Q: The target is an ArnR1-like winged helix-turn-helix protein from the TACK group, possibly just one domain of it: MVDAMERRTRYDIYSDILETILRKGVSGITRISYGANLPVDRAKRAVAFLAERCLVKEEEYGGTRGYRLTARGGEFLQALKTVKKYLDSGLEE

The starting binder is a nanobody, numbered sequentially along its chain: DVQLQASGGGSVQAGGSLRLSCVASQNVRKFHFMGWYRQVPGSQRERVALIIIDIGLYAGSVEGRFTISRDNAKNSIYLQMNNLKPEDSAVYYCRALSDDDYWGQGTQVTVSS

In silico complex, binder last:
Amino acid sequence: MVDAMERRTRYDIYSDILETILRKGVSGITRISYGANLPVDRAKRAVAFLAERCLVKEEEYGGTRGYRLTARGGEFLQALKTVKKYLDSGLEE
Amino acid sequence: DVQLQASGGGSVQAGGSLRLSCVASQNVRKFHFMGWYRQVPGSQRERVALIIIDIGLYAGSVEGRFTISRDNAKNSIYLQMNNLKPEDSAVYYCRALSDDDYWGQGTQVTVSS
């Protein structure tokens, strides 16, 4: 159902954001918005959720503001990838 | 084998609160995730809340109203359900996933207007 209409679950959205930061390094909202295919205001809200839980951290580098993955964020991303595989394959075996 | 015992359901007026409990027969830290699902007759079970590590993730329809938590000492997870609405009425099931996929027997939640 989620895949048929290009609607993503929150787990997909958070995974895409964290993956964007992992791949590209410290990332600002514009890069996150593009990399996770989210409108800027949605990206801001999702990043705020992740930052509040210490999964990403605001960091300034060379005059640029962005977010980096924390160690806890890396662990959460790996857990999401594992869980997402099972959730997408159905609820039963 | 793992057994999950869900409890805490009941009847409540709209705007009220309930707290669901799910006790596992084994250490809850062994699971990749635990969570709560709900089902209305004639529909598929829908995901309500998950706890991964110690992070709660929620369906949009319950965000801000429901809170999932875990108590490792009691081998339990909980779902605090606030500001309940008639559309929250369903049988609520807890789930735990490790190498195998485990489900509790469910607990009925009924919210009247």

Where does it sit?

A: On a mostly helical surface, where the target's Y11, F49, F76, V83 and Y86 lie alongside charged residues such as R10, R53 and R72. All structures and binding effects here are computational predictions, with no experiments behind them.

Q: What does I52→R/L57→D do to predicted affinity?

A: It reduces it sharply. In CDR2, I52 grazes the target's F76, A79, L80 and V83, while L57 rests against Y11, Y14, F49 and F76. The variant has no reliable pose, plausibly because charges are costly to bury among these hydrophobic residues.

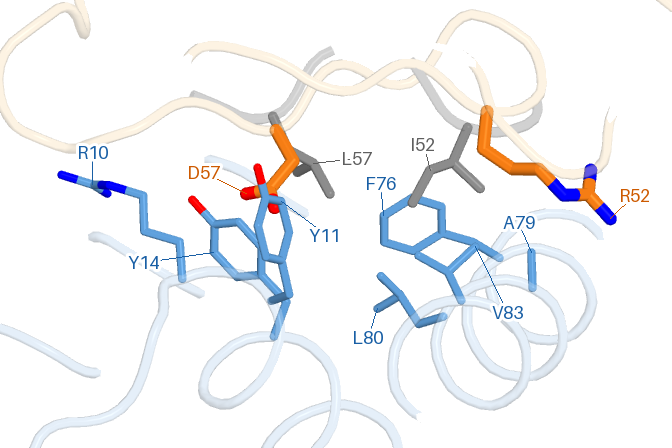
I52→R/L57→D laid onto the earlier pose near target Y11, Y14 and F76, with old side chains gray, new ones orange and target residues blue. Here and below, any dashes link polar atoms that lie close in one sampled model; the description keeps to bonds found in a majority of the models.

Q: Does Y58→W/D101→A make the binder stick better?

A: No, predicted binding stays roughly where it was. In CDR2, tryptophan turns a glancing contact with target R10 into a backbone hydrogen bond, while CDR3 position 101 makes no steady contact either way. The pose shifts: binder L97 reaches target V83, but framework E63 loses its salt bridge to R10, perhaps cancelling the gains.

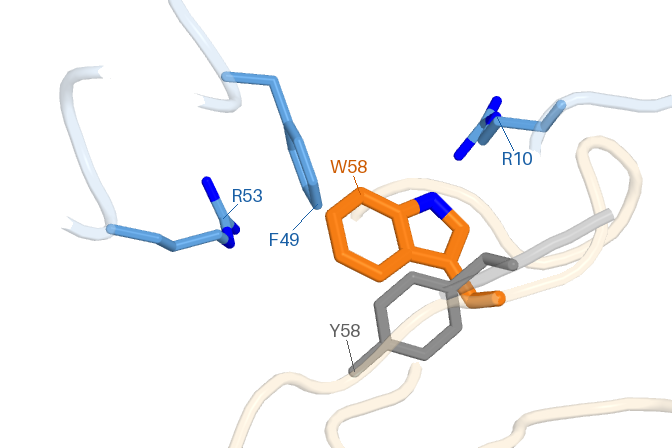
Y58→W with target R10, F49 and R53.

Q: What is the expected outcome of I55→Y/Y58→N?

A: Likely much impaired relative to the running best. CDR2's I55 nestles against the target's R53, L55 and F76, and Y58 brushes R10. No dependable pose remains. Tyrosine may be too bulky at 55, though either mutation could be responsible.

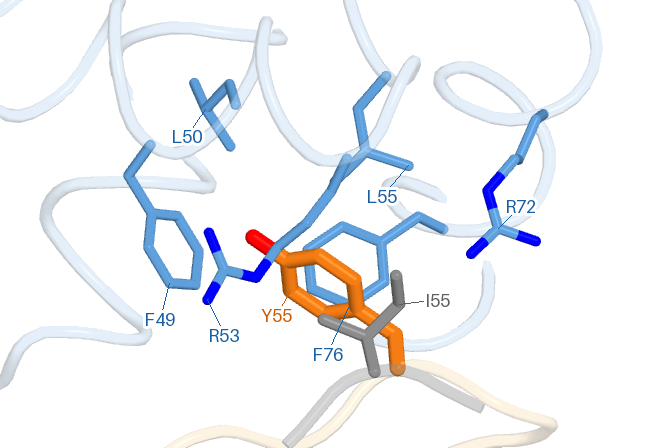
I55→Y laid onto the earlier pose, with target R53, L55 and F76.

Q: What would you anticipate from L50→F/I55→W?

A: A large predicted decline. CDR2's L50 lies against target Y11, and I55 against target R53, L55 and F76. Both replacements are larger and may crowd the interface, and the complex cannot be modelled with confidence.

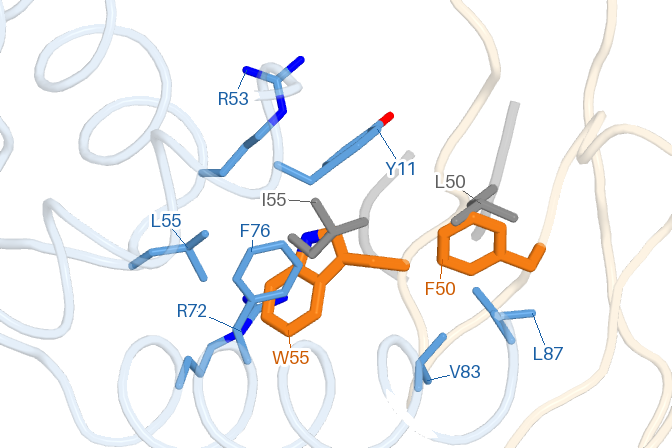
L50→F/I55→W with target Y11, R53, L55 and F76.

Q: How does I55→V/L57→D affect affinity?

A: It greatly reduces predicted affinity, leaving no trustworthy pose. Valine offers target F76 less surface, and aspartate again brings charge to the aromatic cluster around Y11. Their effects cannot be separated.

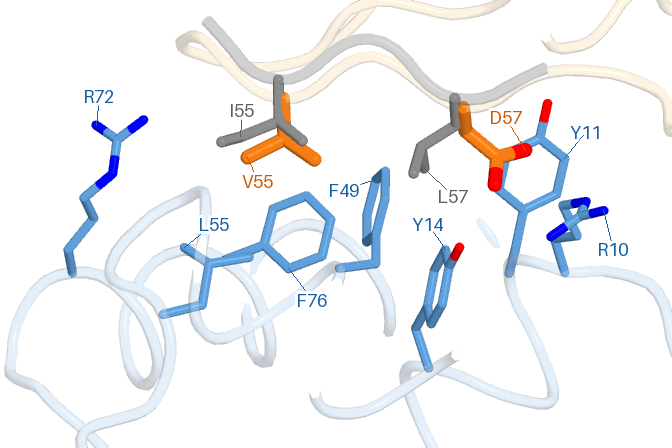
I55→V/L57→D laid onto the earlier pose, with target Y11, Y14, F49 and F76.

Q: Does G56→I improve binding?

A: No, it makes predicted binding worse, and the pose becomes uncertain. G56 only skims target F49, so contacts explain little. CDR2 may need a backbone shape here that glycine adopts more easily.

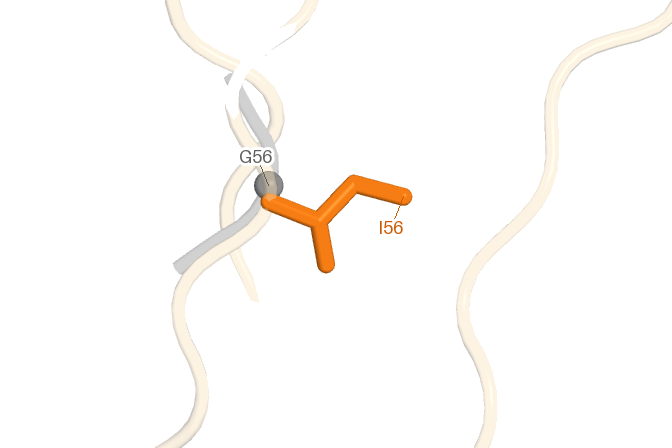
G56→I, with no target residue close enough to draw.

Q: What is expected of L57→Y against the running best?

A: Binding is likely far weaker, with no credible pose. Leucine fits among the target's Y11, Y14, F49 and F76. This mutation comes alone, which suggests that space cannot take a tyrosine ring.

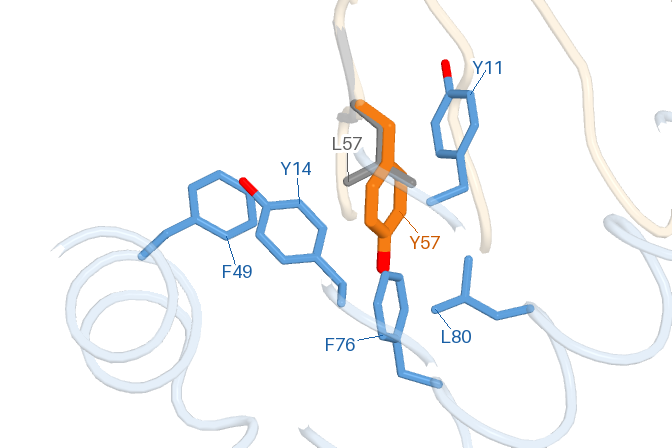
L57→Y laid onto the earlier pose, with target Y11, Y14, F49 and F76.

Q: What outcome would you anticipate for F33→R/L57→Y?

A: A steep predicted decline, again without a settled pose. Arginine replaces a CDR1 ring that covers the target's hydrophobic V83 and L87. But L57→Y does comparable damage alone, so this says little about position 33.

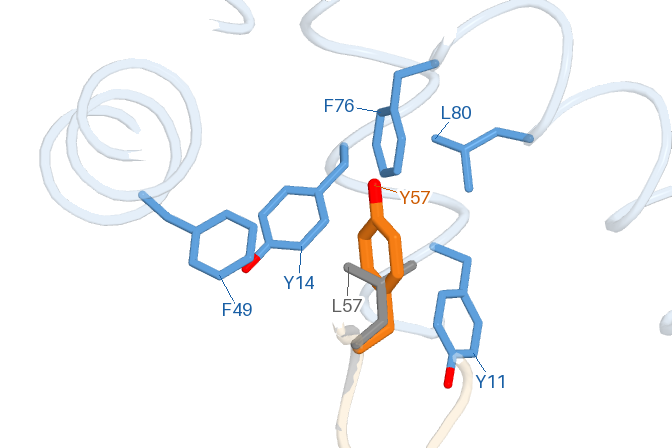
L57→Y laid onto the earlier pose, among target Y11, Y14, F49 and F76.

Q: What does L50→E/I52→M do to affinity?

A: It lowers predicted affinity severely, and no convincing pose emerges. Glutamate puts a charge where leucine meets target Y11, and methionine lengthens the side chain facing F76 and L80. Either could disturb the packing.

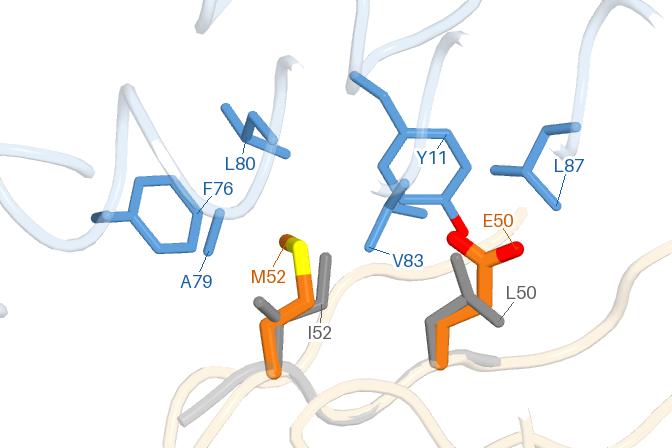
L50→E/I52→M laid onto the earlier pose, with target Y11, F76, L80 and V83.

Q: Does I53→M make the binder hold more tightly?

A: Yes, it improves predicted binding and becomes the running best. Methionine keeps this CDR2 position against target E75 and F76 and adds a backbone hydrogen bond with R72. Binder R95 gains a hydrogen bond to target Y86's backbone, while D54 loses its salt bridge to R72. The flexible, unbranched side chain may let the loop settle better.

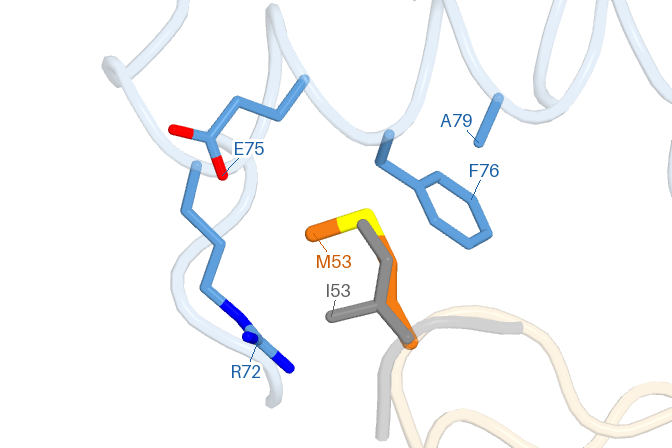
I53→M with target R72, E75 and F76.

Q: What is the expected outcome of H32→I/L57→N?

A: Likely improved, and both mutations carry forward. CDR1 position 32 stays on target T82. Asparagine at 57 gives up Y14 and F49, but keeps Y11 and hydrogen-bonds to the backbone of R10 and Y11. The pose shifts: binder I52 gains packing on Y11 and A79 and a backbone hydrogen bond with Y11, while binder F33, Y37 and L50 lose contacts at L87 or L91. A compact, neutral amide seems to suit 57, though the credit may be shared.

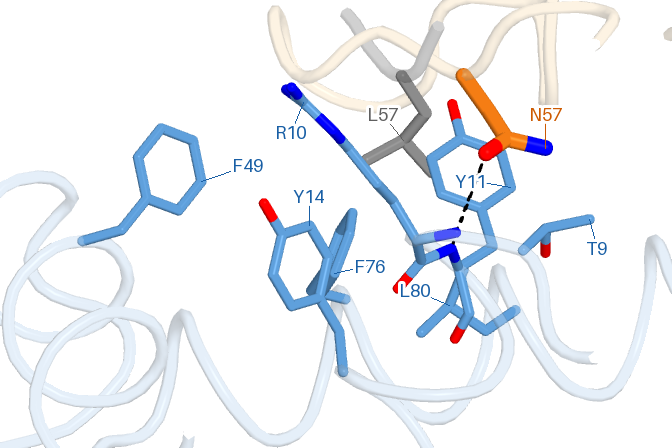
L57→N with target R10, Y11, Y14 and F49.

Q: What would you anticipate from I51→V/D54→N?

A: A large predicted decline. In CDR2, I51 only brushes target Y11, and D54 makes a backbone hydrogen bond with target R53. The binder adopts a different pose in which neither position holds a steady contact. Losing negative charge near the target's arginines may matter, but this step does not isolate it.

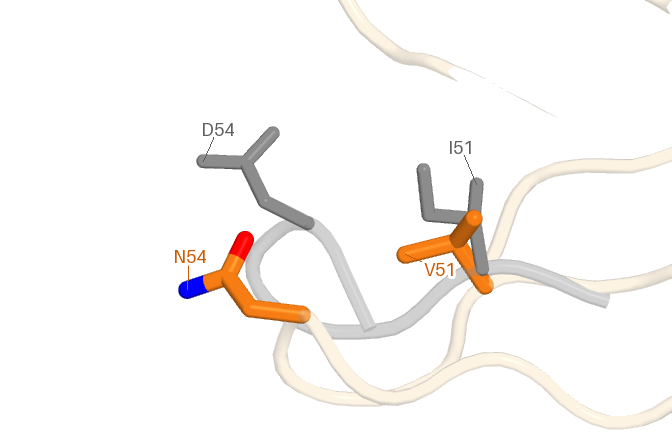
I51→V/D54→N with the old binder laid onto the new pose and no target residue close enough to draw.

Q: How does I52→V/D100→S change affinity?

A: It raises predicted affinity, and the pair joins the running best. Valine keeps the backbone hydrogen bond with target Y11 and the packing on Y11 and F76, trading A79 and V83 for L80. The smaller side chain may seat better. CDR3 position 100 has no steady contact before or after, although its lost charge could contribute.

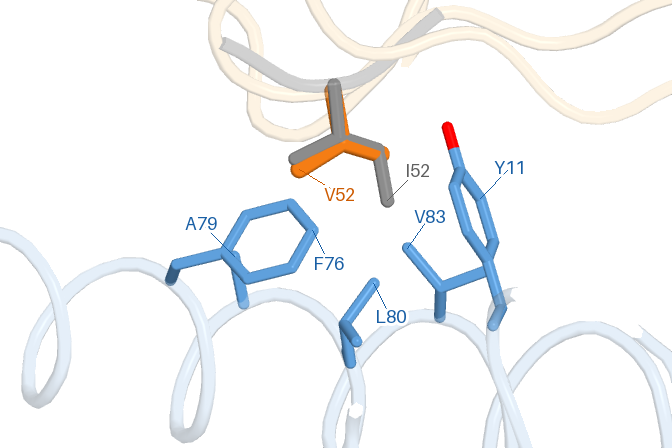
I52→V with target Y11, F76 and L80.

Q: Does I32→M/D54→Y strengthen binding?

A: No, predicted binding is far worse, with no reliable pose. I32 lies on target T82, and D54 has its backbone bond with target R53. Tyrosine adds bulk and removes the charge, again pointing tentatively to position 54.

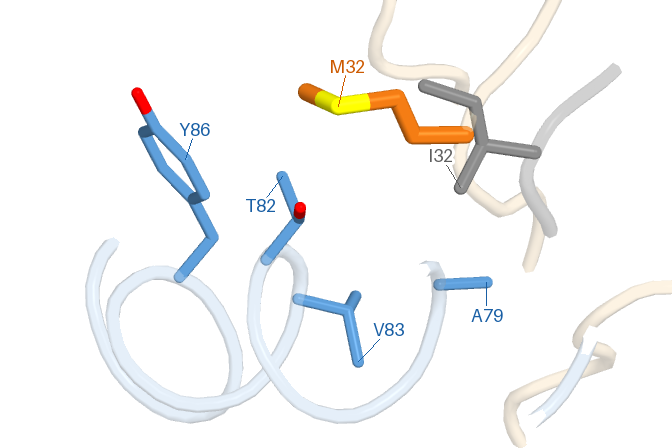
I32→M with target T82, V83 and Y86.

Q: What is expected of I55→T?

A: Binding is likely much impaired, and the pose is no longer dependable. I55 now lies against the target's F49, R53 and F76, with a backbone hydrogen bond to Y11. Threonine is also branched, but smaller and polar, so this spot appears to need a well-fitted hydrophobic side chain.

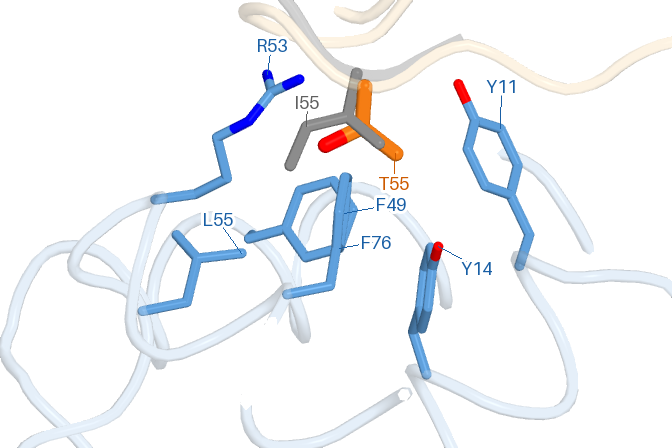
I55→T laid onto the earlier pose, with target Y11, F49, R53 and F76.

Q: And what would you anticipate from F33→M/R95→Y?

A: A large predicted decline. F33 rests on target V83, and CDR3's R95 on Y86. The binder takes a different pose, with M33 on F76 and Y95 on R72, suggesting that one or both original residues help orient it.

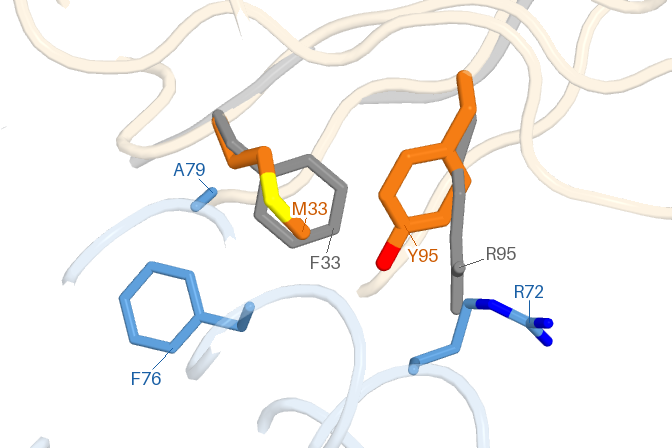
F33→M/R95→Y with the old binder laid onto the new pose, near target R72, F76 and A79.

Q: Which design comes out best overall?

A: The one carrying H32→I/I52→V/I53→M/L57→N/D100→S, with a confidently modelled interface and far better predicted binding than the start: DVQLQASGGGSVQAGGSLRLSCVASQNVRKFIFMGWYRQVPGSQRERVALIVMDIGNYAGSVEGRFTISRDNAKNSIYLQMNNLKPEDSAVYYCRALSDSDYWGQGTQVTVSS

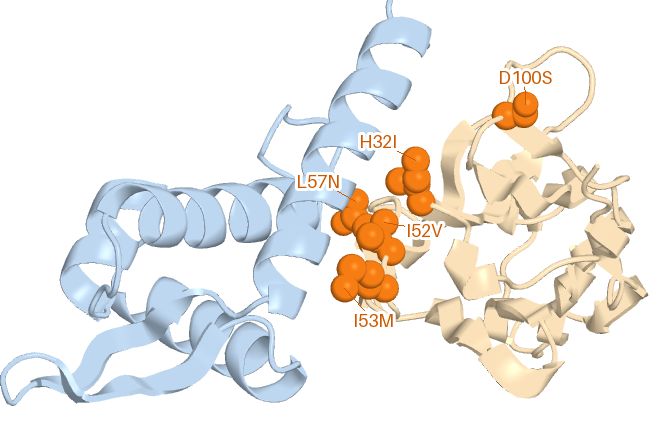
The whole final complex, with the target pale blue, the binder pale orange and side chains that differ from the start as orange spheres.

Q: What does this target want from a binder?

A: The predictions favor a closely fitted CDR2 around the target's Y11 and F76. That means a small hydrophobic valine at 52, flexible methionine at 53 and isoleucine at 55, with backbone hydrogen bonds from 52 and 55 to Y11. L50 and a compact, neutral N57 also lie against Y11, though N57's hydrogen bonds do not persist in the final model. Glycine at 56 and probably aspartate at 54 are worth keeping.

Around that core, binder I32 and F33 cover target T82 and V83, and CDR3's R95, L97 and D101 gather on Y86. Framework R47 meets target L87, and E63 pairs with R10.

The predictions argue most directly against threonine at 55, isoleucine at 56 and tyrosine at 57. Paired mutations also caution against aromatic bulk at 55, new charges at 50, 52 or 57, and replacing F33 and R95 together.